The target is a GrpB family protein from Actinomycetes: MTPDIPAWARERAEVRPHDPQWSVRARAERTHLADLLAPWLVDGVEHVGSTAVPGLAAKPVVDLMASVTDPDAVVTGAALAEAGWSYVPPELDGRPWRRFFVKPDASGQRRAAHLHVIQAGHPRWTDQLRFRDALRGDARLAREYEDLKRRLSANSGHDREAYTEGKTAFVARVLDAAPPGRS

The starting binder is a nanobody, numbered sequentially along its chain: EVQLVESGGGLVKPGGSLRLSCAASGRTLSRDIMAWFRQAPGKEREFVSAIDGYGSTLYADSVKGRFTISRDNAKNSLYLQMNSLRAEDTAVYYCAAQRGDPSYTSESEYTYWGQGTLVTVSS

Backbone model:
């Protein structure tokens, strides 16, 4: 039996030019989440993803990542649900490294924010921040990433898998790049 | 080019065990999500289990508690230990791989596929 799917889950979000209000919303959500998650929080709450990179076009959904002692304990608590976060269970999310929540906008029709709850010490925390910071520090790299994402969005048939592999290779290269300071 | 080769399939009685292996070549897949899918005769291919480069695992409900996925990055290999096998587990089992962070259960997001190995559970 297929359950009814919320309107925001069916939304086809479109890439928008960078909106400075994304960082304003992310800061507000980080503050609220740090309070709500305080019993479990370890490394804090961070704004990640394309909306965290100034100048980078992105789908208008703010991505927040929280480092906690026990992601499953966060799920069983009521604080996130009472604050408007909808839990997406692992069977639907398909990503076992996180516990995933979506905050709909006021209309319920669109996604306003994503929350990725991650076990403290998981290497994805560091990798996500390194990727974000690399793009924040290099506008050319940010534009290359935007271009790859735009081509993936536009190519709905033929070499979509080639573009997906190209994007994945890009991320890997950024994370594997030699540290600066050998000059 | 990445190539995946499965082995370890065969005929086994209900309640028995098998261990499947998938050897990868062409590049190191230590950062890839690797997965097992299966296709029974006349059915769609379905997700069985996945493991990412950090060791996080996911299992289909139908195999939880009976199957264990593992990987050996030094050997560039993926394994599936299948215990308490049932007739419903009869299928061709495929190894798949994808770099990045796809949904682990979505077969369309995996780029590389093996040819499959047949597992038959029959009394």
């Amino acid at each position: 039996m297929t359950p009814d799917i919320p309107a925001w889950a069916r939304e086809r979000a479109e890439v928008r030019p960078h909106d400075p209000q994304w960082s304003v919303r992310a800061r507000a959500e980080r503050t609220h989440l740090a309070d709500l998650l305080a019993p479990w929080l370890v490394d804090g709450v961070e704004h990640v993803g394309s909306t965290a990179v100034p100048g980078l076009a992105a789908k208008p959904v703010v991505d927040l990542m929280a480092s906690v002692t026990d992601p499953d304990a966060v799920v069983t608590g009521a604080a996130l649900a009472e604050a408007g976060w909808s839990y997406v269970p692992p069977e639907l999310d398909g990503r076992p490294w996180r516990r995933f929540f979506v905050k709909p906008d006021a209309s319920g029709q669109r996604r306003a924010a994503h929350l990725h709850v991650i076990q403290a010490g998981h290497p994805r925390w560091t990798d996500q921040l390194r990727f974000r910071d690399a793009l924040r520090g290099d506008a050319r790299l940010a534009r290359e990433y935007e271009d790859l994402k735009r081509r993936l969005s536009a190519n709905s048939g033929h070499d979509r898998e080639a573009y997906t592999e190209g994007k994945t290779a890009f991320v890997a290269r950024v994370l594997d790049a030699a540290p600066p300071g050998r000059s | 080019e990445v190539q995946l080769v499965e082995s370890g399939g065969g005929l086994v009685k209900p309640g028995g065990s098998l261990r499947l292996s998938c050897a990868a070549s062409g590049r190191t897949l230590s950062r890839d999500i690797m997965a097992w899918f299966r296709q029974a005769p006349g059915k769609e291919r379905e997700f069985v289990s996945a493991i990412d480069g950090y060791g996080s695992t996911l299992y289909a409900d139908s195999v939880k508690g009976r199957f264990t996925i593992s990987r050996d990055n030094a050997k560039n290999s993926l394994y599936l230990q299948m215990n308490s096998l049932r007739a419903e587990d009869t299928a061709v089992y495929y190894c798949a791989a994808q770099r990045g962070d796809p949904s682990y259960t979505s077969e369309s997001e995996y780029t590389y596929w093996g040819q499959g190995t047949l597992v038959t559970v029959s009394s």

All structures and outcomes here are computed, so each verdict reflects a prediction about the interface and not a measurement.

Changing the binder's Asp101 to Gln, in CDR3, is predicted to diminish binding. The aspartate forms a salt bridge with target Arg124 and a backbone hydrogen bond to target Arg95. A neutral amide cannot keep the salt bridge, but the mutant cannot be placed reliably on the target, so this explanation is tentative. The starting design remains the reference, the best design so far.

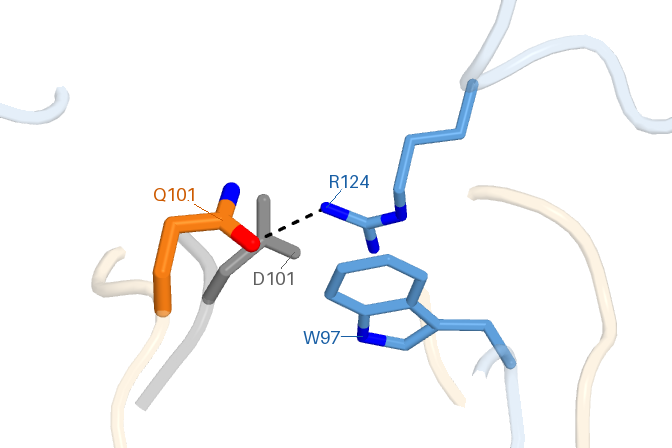
Asp101 to Gln, with the old side chain gray, the new one orange, and target Trp97 and Arg124 blue. These views use one predicted model apiece and draw its polar contacts as dashes; the text counts only contacts that most of the models share.

With Ser103 to Asn, also in CDR3, the mutant scores above the reference and takes its place. Serine only grazes the target from Asp93 to Arg95, and the longer asparagine extends that light contact to Leu92. The added reach may help, although the contacts change little.

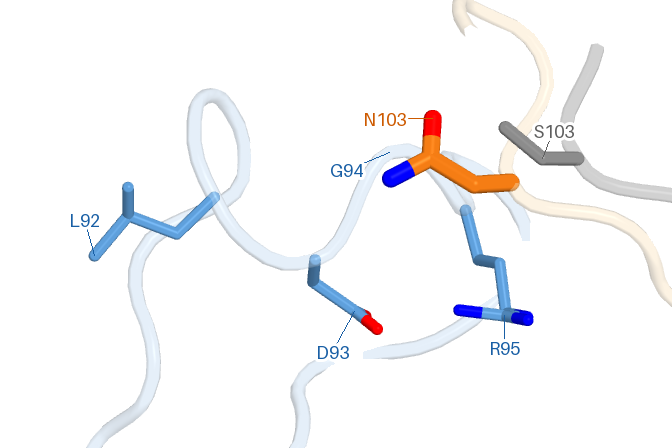
Ser103 to Asn beside target Leu92, Asp93, Gly94 and Arg95.

Leu58 to Val, in CDR2, leaves predicted binding about the same and is not kept. Leucine rests against target Gly94 and Pro96, whereas valine reaches only Pro96. Binder Asp101 meanwhile gains a salt bridge with target Arg95 and a hydrogen bond to target Trp97, which may offset the lost packing.

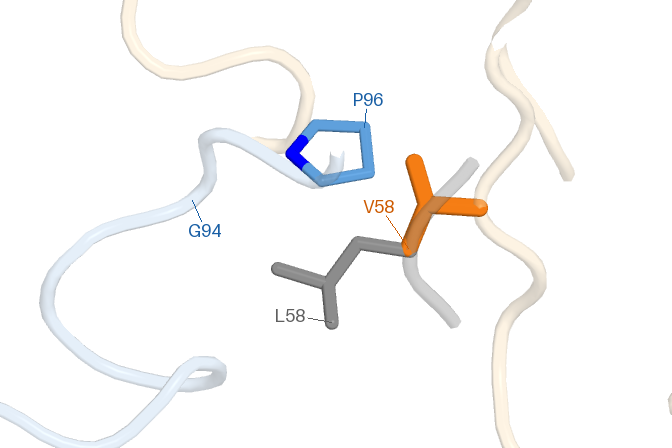
Leu58 to Val with target Gly94 and Pro96.

The Asn103 to His mutant scores below the reference. Where asparagine makes only light contact, histidine hydrogen bonds to the backbone of target Leu92 and Asp93 and lies against Asp93 and Gly94. Binder Asp101 also gains a salt bridge with target Arg95. These gains do not explain the decline, and they show that more contacts need not mean a better design.

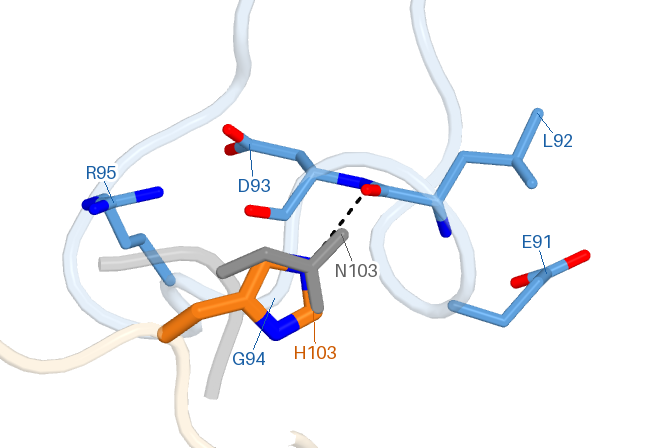
Asn103 to His along the target stretch from Glu91 to Arg95.

Ser56 to Asp, in CDR2, is predicted to boost binding greatly and is carried forward. Serine touches target Pro96, while aspartate sits against target Trp97 and His122 and hydrogen bonds to the histidine. Binder Asp101 switches its salt bridge from target Arg124 to Arg95. A carboxylate probably suits this spot because it accepts hydrogen bonds and brings negative charge close to Arg124.

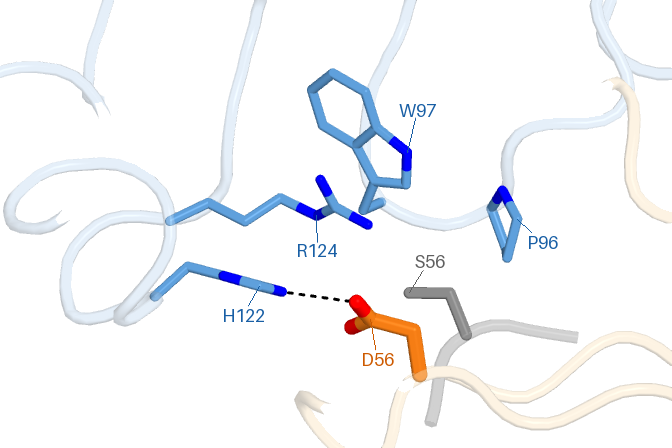
Ser56 to Asp among target Pro96, Trp97, His122 and Arg124.

Tyr104 to Pro, in CDR3, scores far below the reference. Tyrosine pairs its backbone with that of target Gly94, covers target Pro96 and hydrogen bonds to target Arg124. Proline merely leans on Gly94, and binder Asn103 loses the hydrogen bond it now makes to the target's Leu92 backbone. Proline has neither a backbone NH nor an aromatic ring, and both absences plausibly matter.

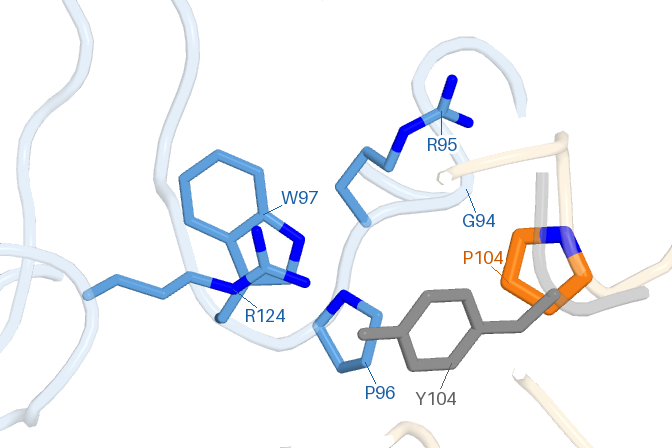
Tyr104 to Pro with target Gly94, Arg95, Pro96, Trp97 and Arg124.

The replacement Gly100 to Pro, in the same loop, is predicted to diminish binding. Glycine brushes target Thr168, and proline finds no lasting contact. Binder Arg99 gains packing against target Thr164, but binder Asp101 loses its salt bridge with target Arg95. The loop may need glycine's flexibility to position the neighboring residues.

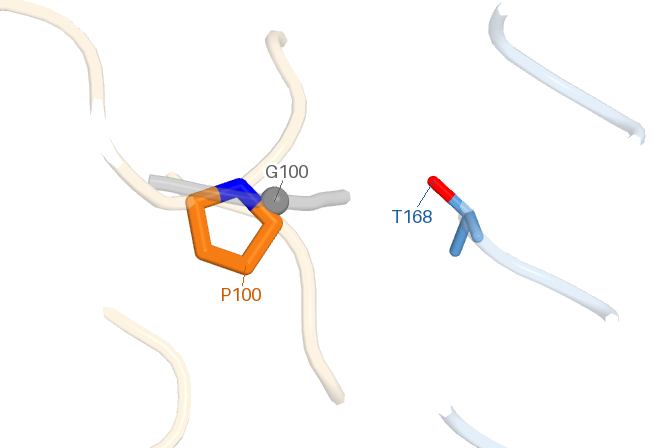
Gly100 to Pro near target Thr168.

A mutant combining Arg99 to Ala and Pro102 to Ser, both in CDR3, scores above the reference and succeeds it. Arginine lies against target Thr168, while alanine packs against target Glu165 and makes a backbone hydrogen bond to Thr168. Position 102 skims target Gly94 and Arg95 with either side chain. Binder Tyr104 gains packing against Gly94, and binder Asp101 loses its salt bridge with Arg95. The loop may settle more comfortably, but neither replacement can be credited alone.

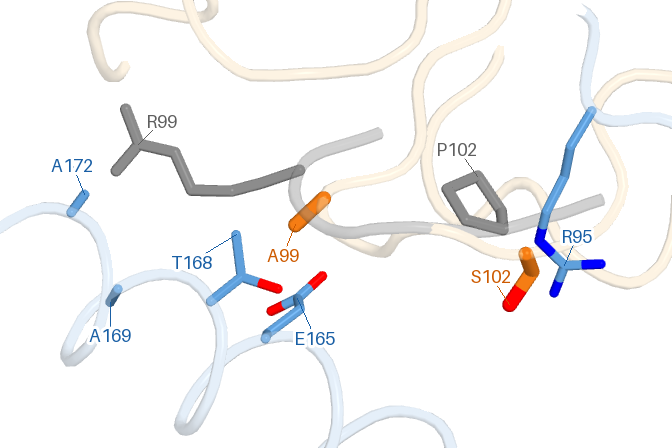
Arg99 to Ala and Pro102 to Ser with target Arg95, Glu165, Thr168, Ala169 and Ala172.

Together, Asn103 to Asp and Tyr104 to Pro are predicted to diminish binding sharply. Position 103 trades its hydrogen bond to the target's Leu92 backbone for faint contact with Arg95. Position 104 still touches target Gly94, but loses the backbone pairing with it and the packing against Arg95 and Pro96. Since proline alone causes a large decline, it probably accounts for much of this one, and the aspartate's share is unknown.

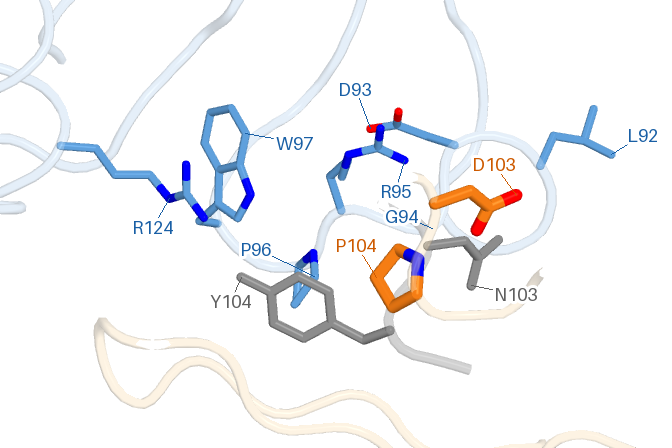
Asn103 to Asp and Tyr104 to Pro with target Leu92 through Trp97 and Arg124.

Thr57 to Phe, in CDR2, scores about level with the reference, so threonine stays. Both residues make only glancing contact with target Pro96, which suggests that the added ring finds no surface to cover.

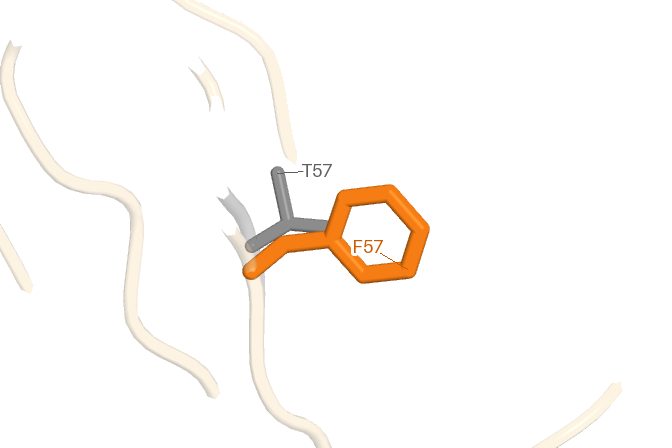
Thr57 to Phe, with no target residue close enough to be drawn.

Pairing Tyr54 to Phe with Thr57 to Ser, both in CDR2, gives a mutant that scores below the reference. Phenylalanine preserves the packing against target His122, Pro123 and Arg124 but loses both packing and a hydrogen bond with Asp127. Position 57 remains marginal, and binder Asp56 gains contact with target Pro96. The missing tyrosine hydroxyl is the likelier cause, though the pair does not isolate it.

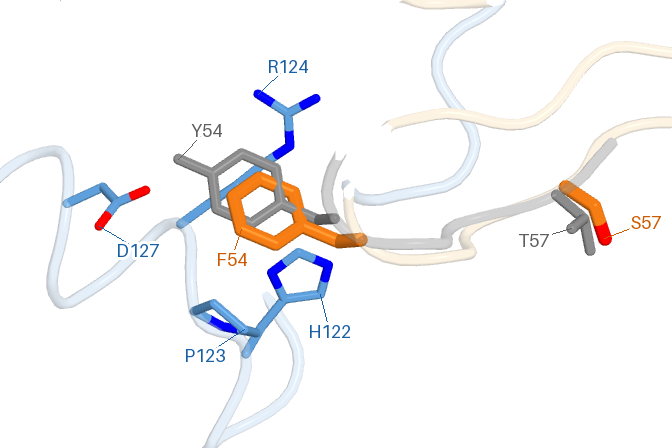
Tyr54 to Phe and Thr57 to Ser with target His122, Pro123, Arg124 and Asp127.

Changing Asp56 to Tyr is predicted to diminish binding. In the current reference, aspartate packs against target Trp97 and His122, hydrogen bonds to His122 and forms a salt bridge with target Arg124. Tyrosine retains only the packing against His122. Elsewhere, binder Tyr104 gains contact with Trp97, and binder Ala99 loses contact with target Glu165. Aromatic bulk seems a poor substitute for a compact charged group here.

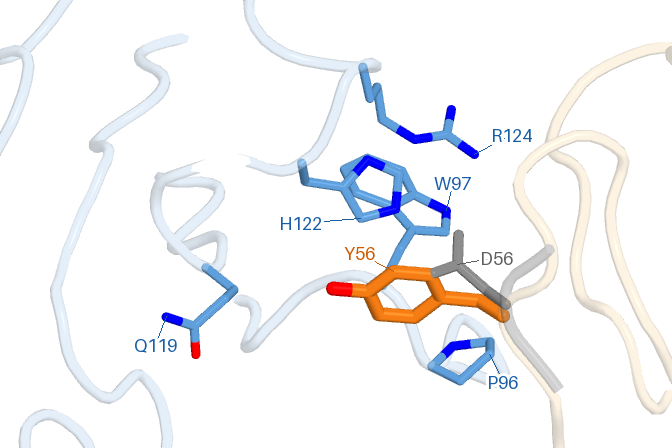
Asp56 to Tyr among target Pro96, Trp97, Gln119, His122 and Arg124.

Tyr54 to Asn scores below the reference. The smaller residue still meets target His122 and Pro123 but gives up Arg124 and Asp127, including the hydrogen bond. Binder Asp52 also loses its salt bridge with Arg124, while binder Asp56 gains contact with target Pro96. Asparagine is polar but apparently too short to span this patch.

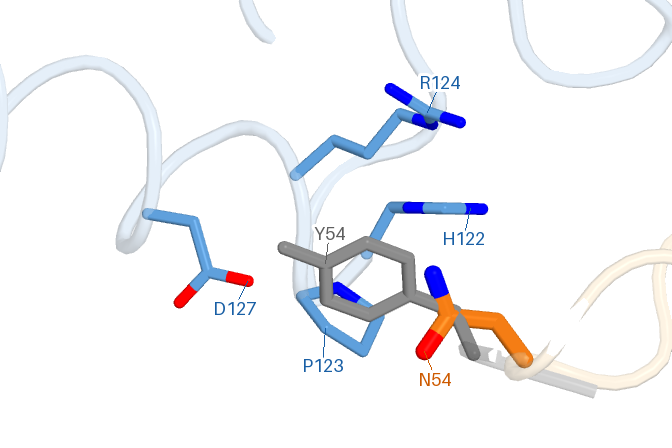
Tyr54 to Asn facing target His122, Pro123, Arg124 and Asp127.

Asp52 to Glu, in CDR2, is predicted to diminish binding greatly. Either acid forms a salt bridge with target Arg124, and binder Ala99 gains packing against target Thr168, so the contacts do not account for the loss. One possibility is that the extra methylene fits poorly in the busy space around the arginine.

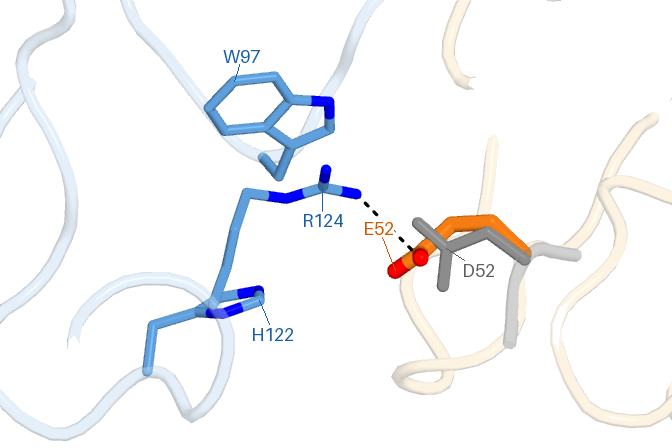
Asp52 to Glu with target Trp97, His122 and Arg124.

With Ser108 to Pro, in CDR3, predicted binding is essentially unchanged and the reference stands. Neither residue holds a consistent contact with the target, which may be why proline is tolerated in this part of the loop.

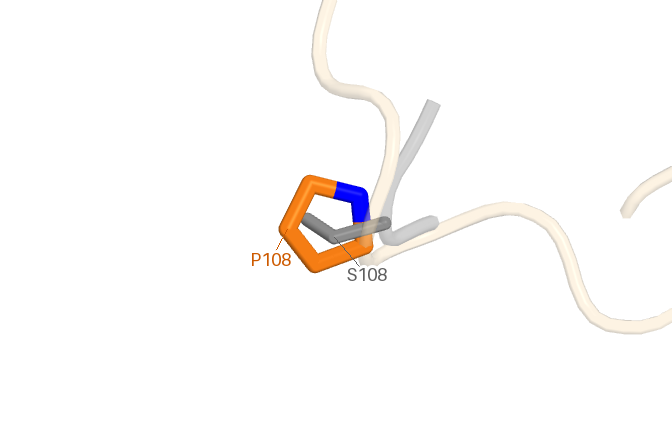
Ser108 to Pro, with no target residue near enough to appear.

The Tyr54 to His mutant scores below the reference. Histidine keeps the hydrogen bond to target Asp127 and the packing against target His122 and Pro123, but no longer packs against Arg124 or Asp127. Binder Asp56 gains contact with target Pro96. The hydrogen bond thus appears insufficient without the coverage of tyrosine's larger ring.

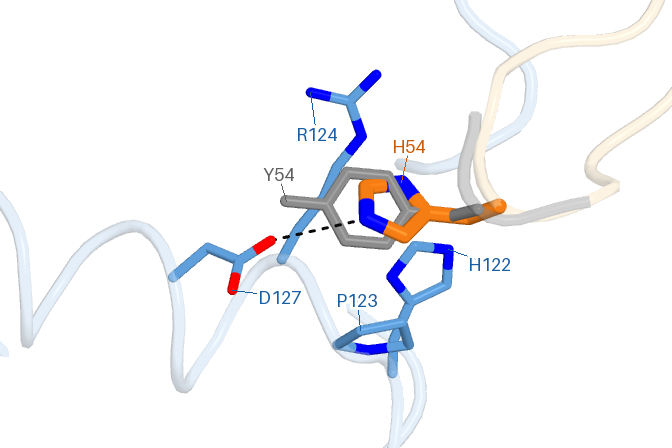
Tyr54 to His beside target His122, Pro123, Arg124 and Asp127.

The best design overall carries Ser56 to Asp, Arg99 to Ala, Pro102 to Ser and Ser103 to Asn. It scores far above the starting nanobody, and its interface is predicted with confidence.

Its sequence is: EVQLVESGGGLVKPGGSLRLSCAASGRTLSRDIMAWFRQAPGKEREFVSAIDGYGDTLYADSVKGRFTISRDNAKNSLYLQMNSLRAEDTAVYYCAAQAGDSNYTSESEYTYWGQGTLVTVSS

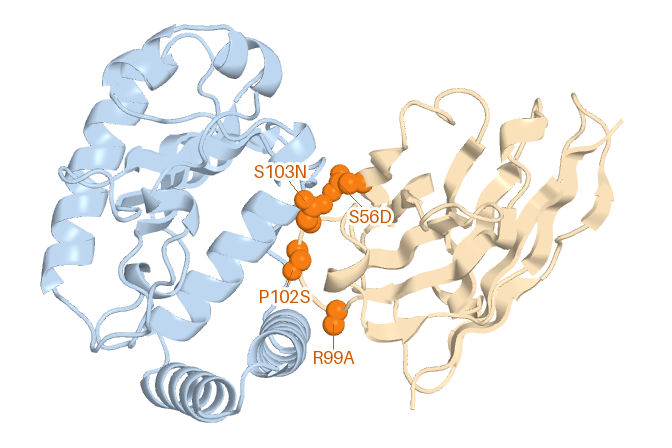
The whole final complex, with the target pale blue, the binder pale orange and the side chains that differ from the start as orange spheres.

Against this target, the predictions favor a CDR2 that meets target His122 and Arg124 with short acids at binder positions 52 and 56. Between them they favor Tyr54, whose ring covers target His122 through Arg124 while its hydroxyl reaches Asp127. In CDR3 they favor Asn103 and Tyr104 along the target stretch from Leu92 to Pro96, supported by the binder's flexible Gly100, acidic Asp101, and Ala99 and Ser102 taken as a pair. Binder Arg31, Glu109 and Tyr112 add modelled contacts with target Asp176, Arg160 and Glu165 respectively, although no mutant tests their worth.

Binder positions 57, 58 and 108 tolerate the single replacements tried. The predictions disfavor proline at 100 or 104, glutamine at 101, histidine at 103, tyrosine at 56 and smaller side chains at 54. At position 52 they favor aspartate strongly over glutamate, so the length of the acid appears to matter even when its charge is preserved.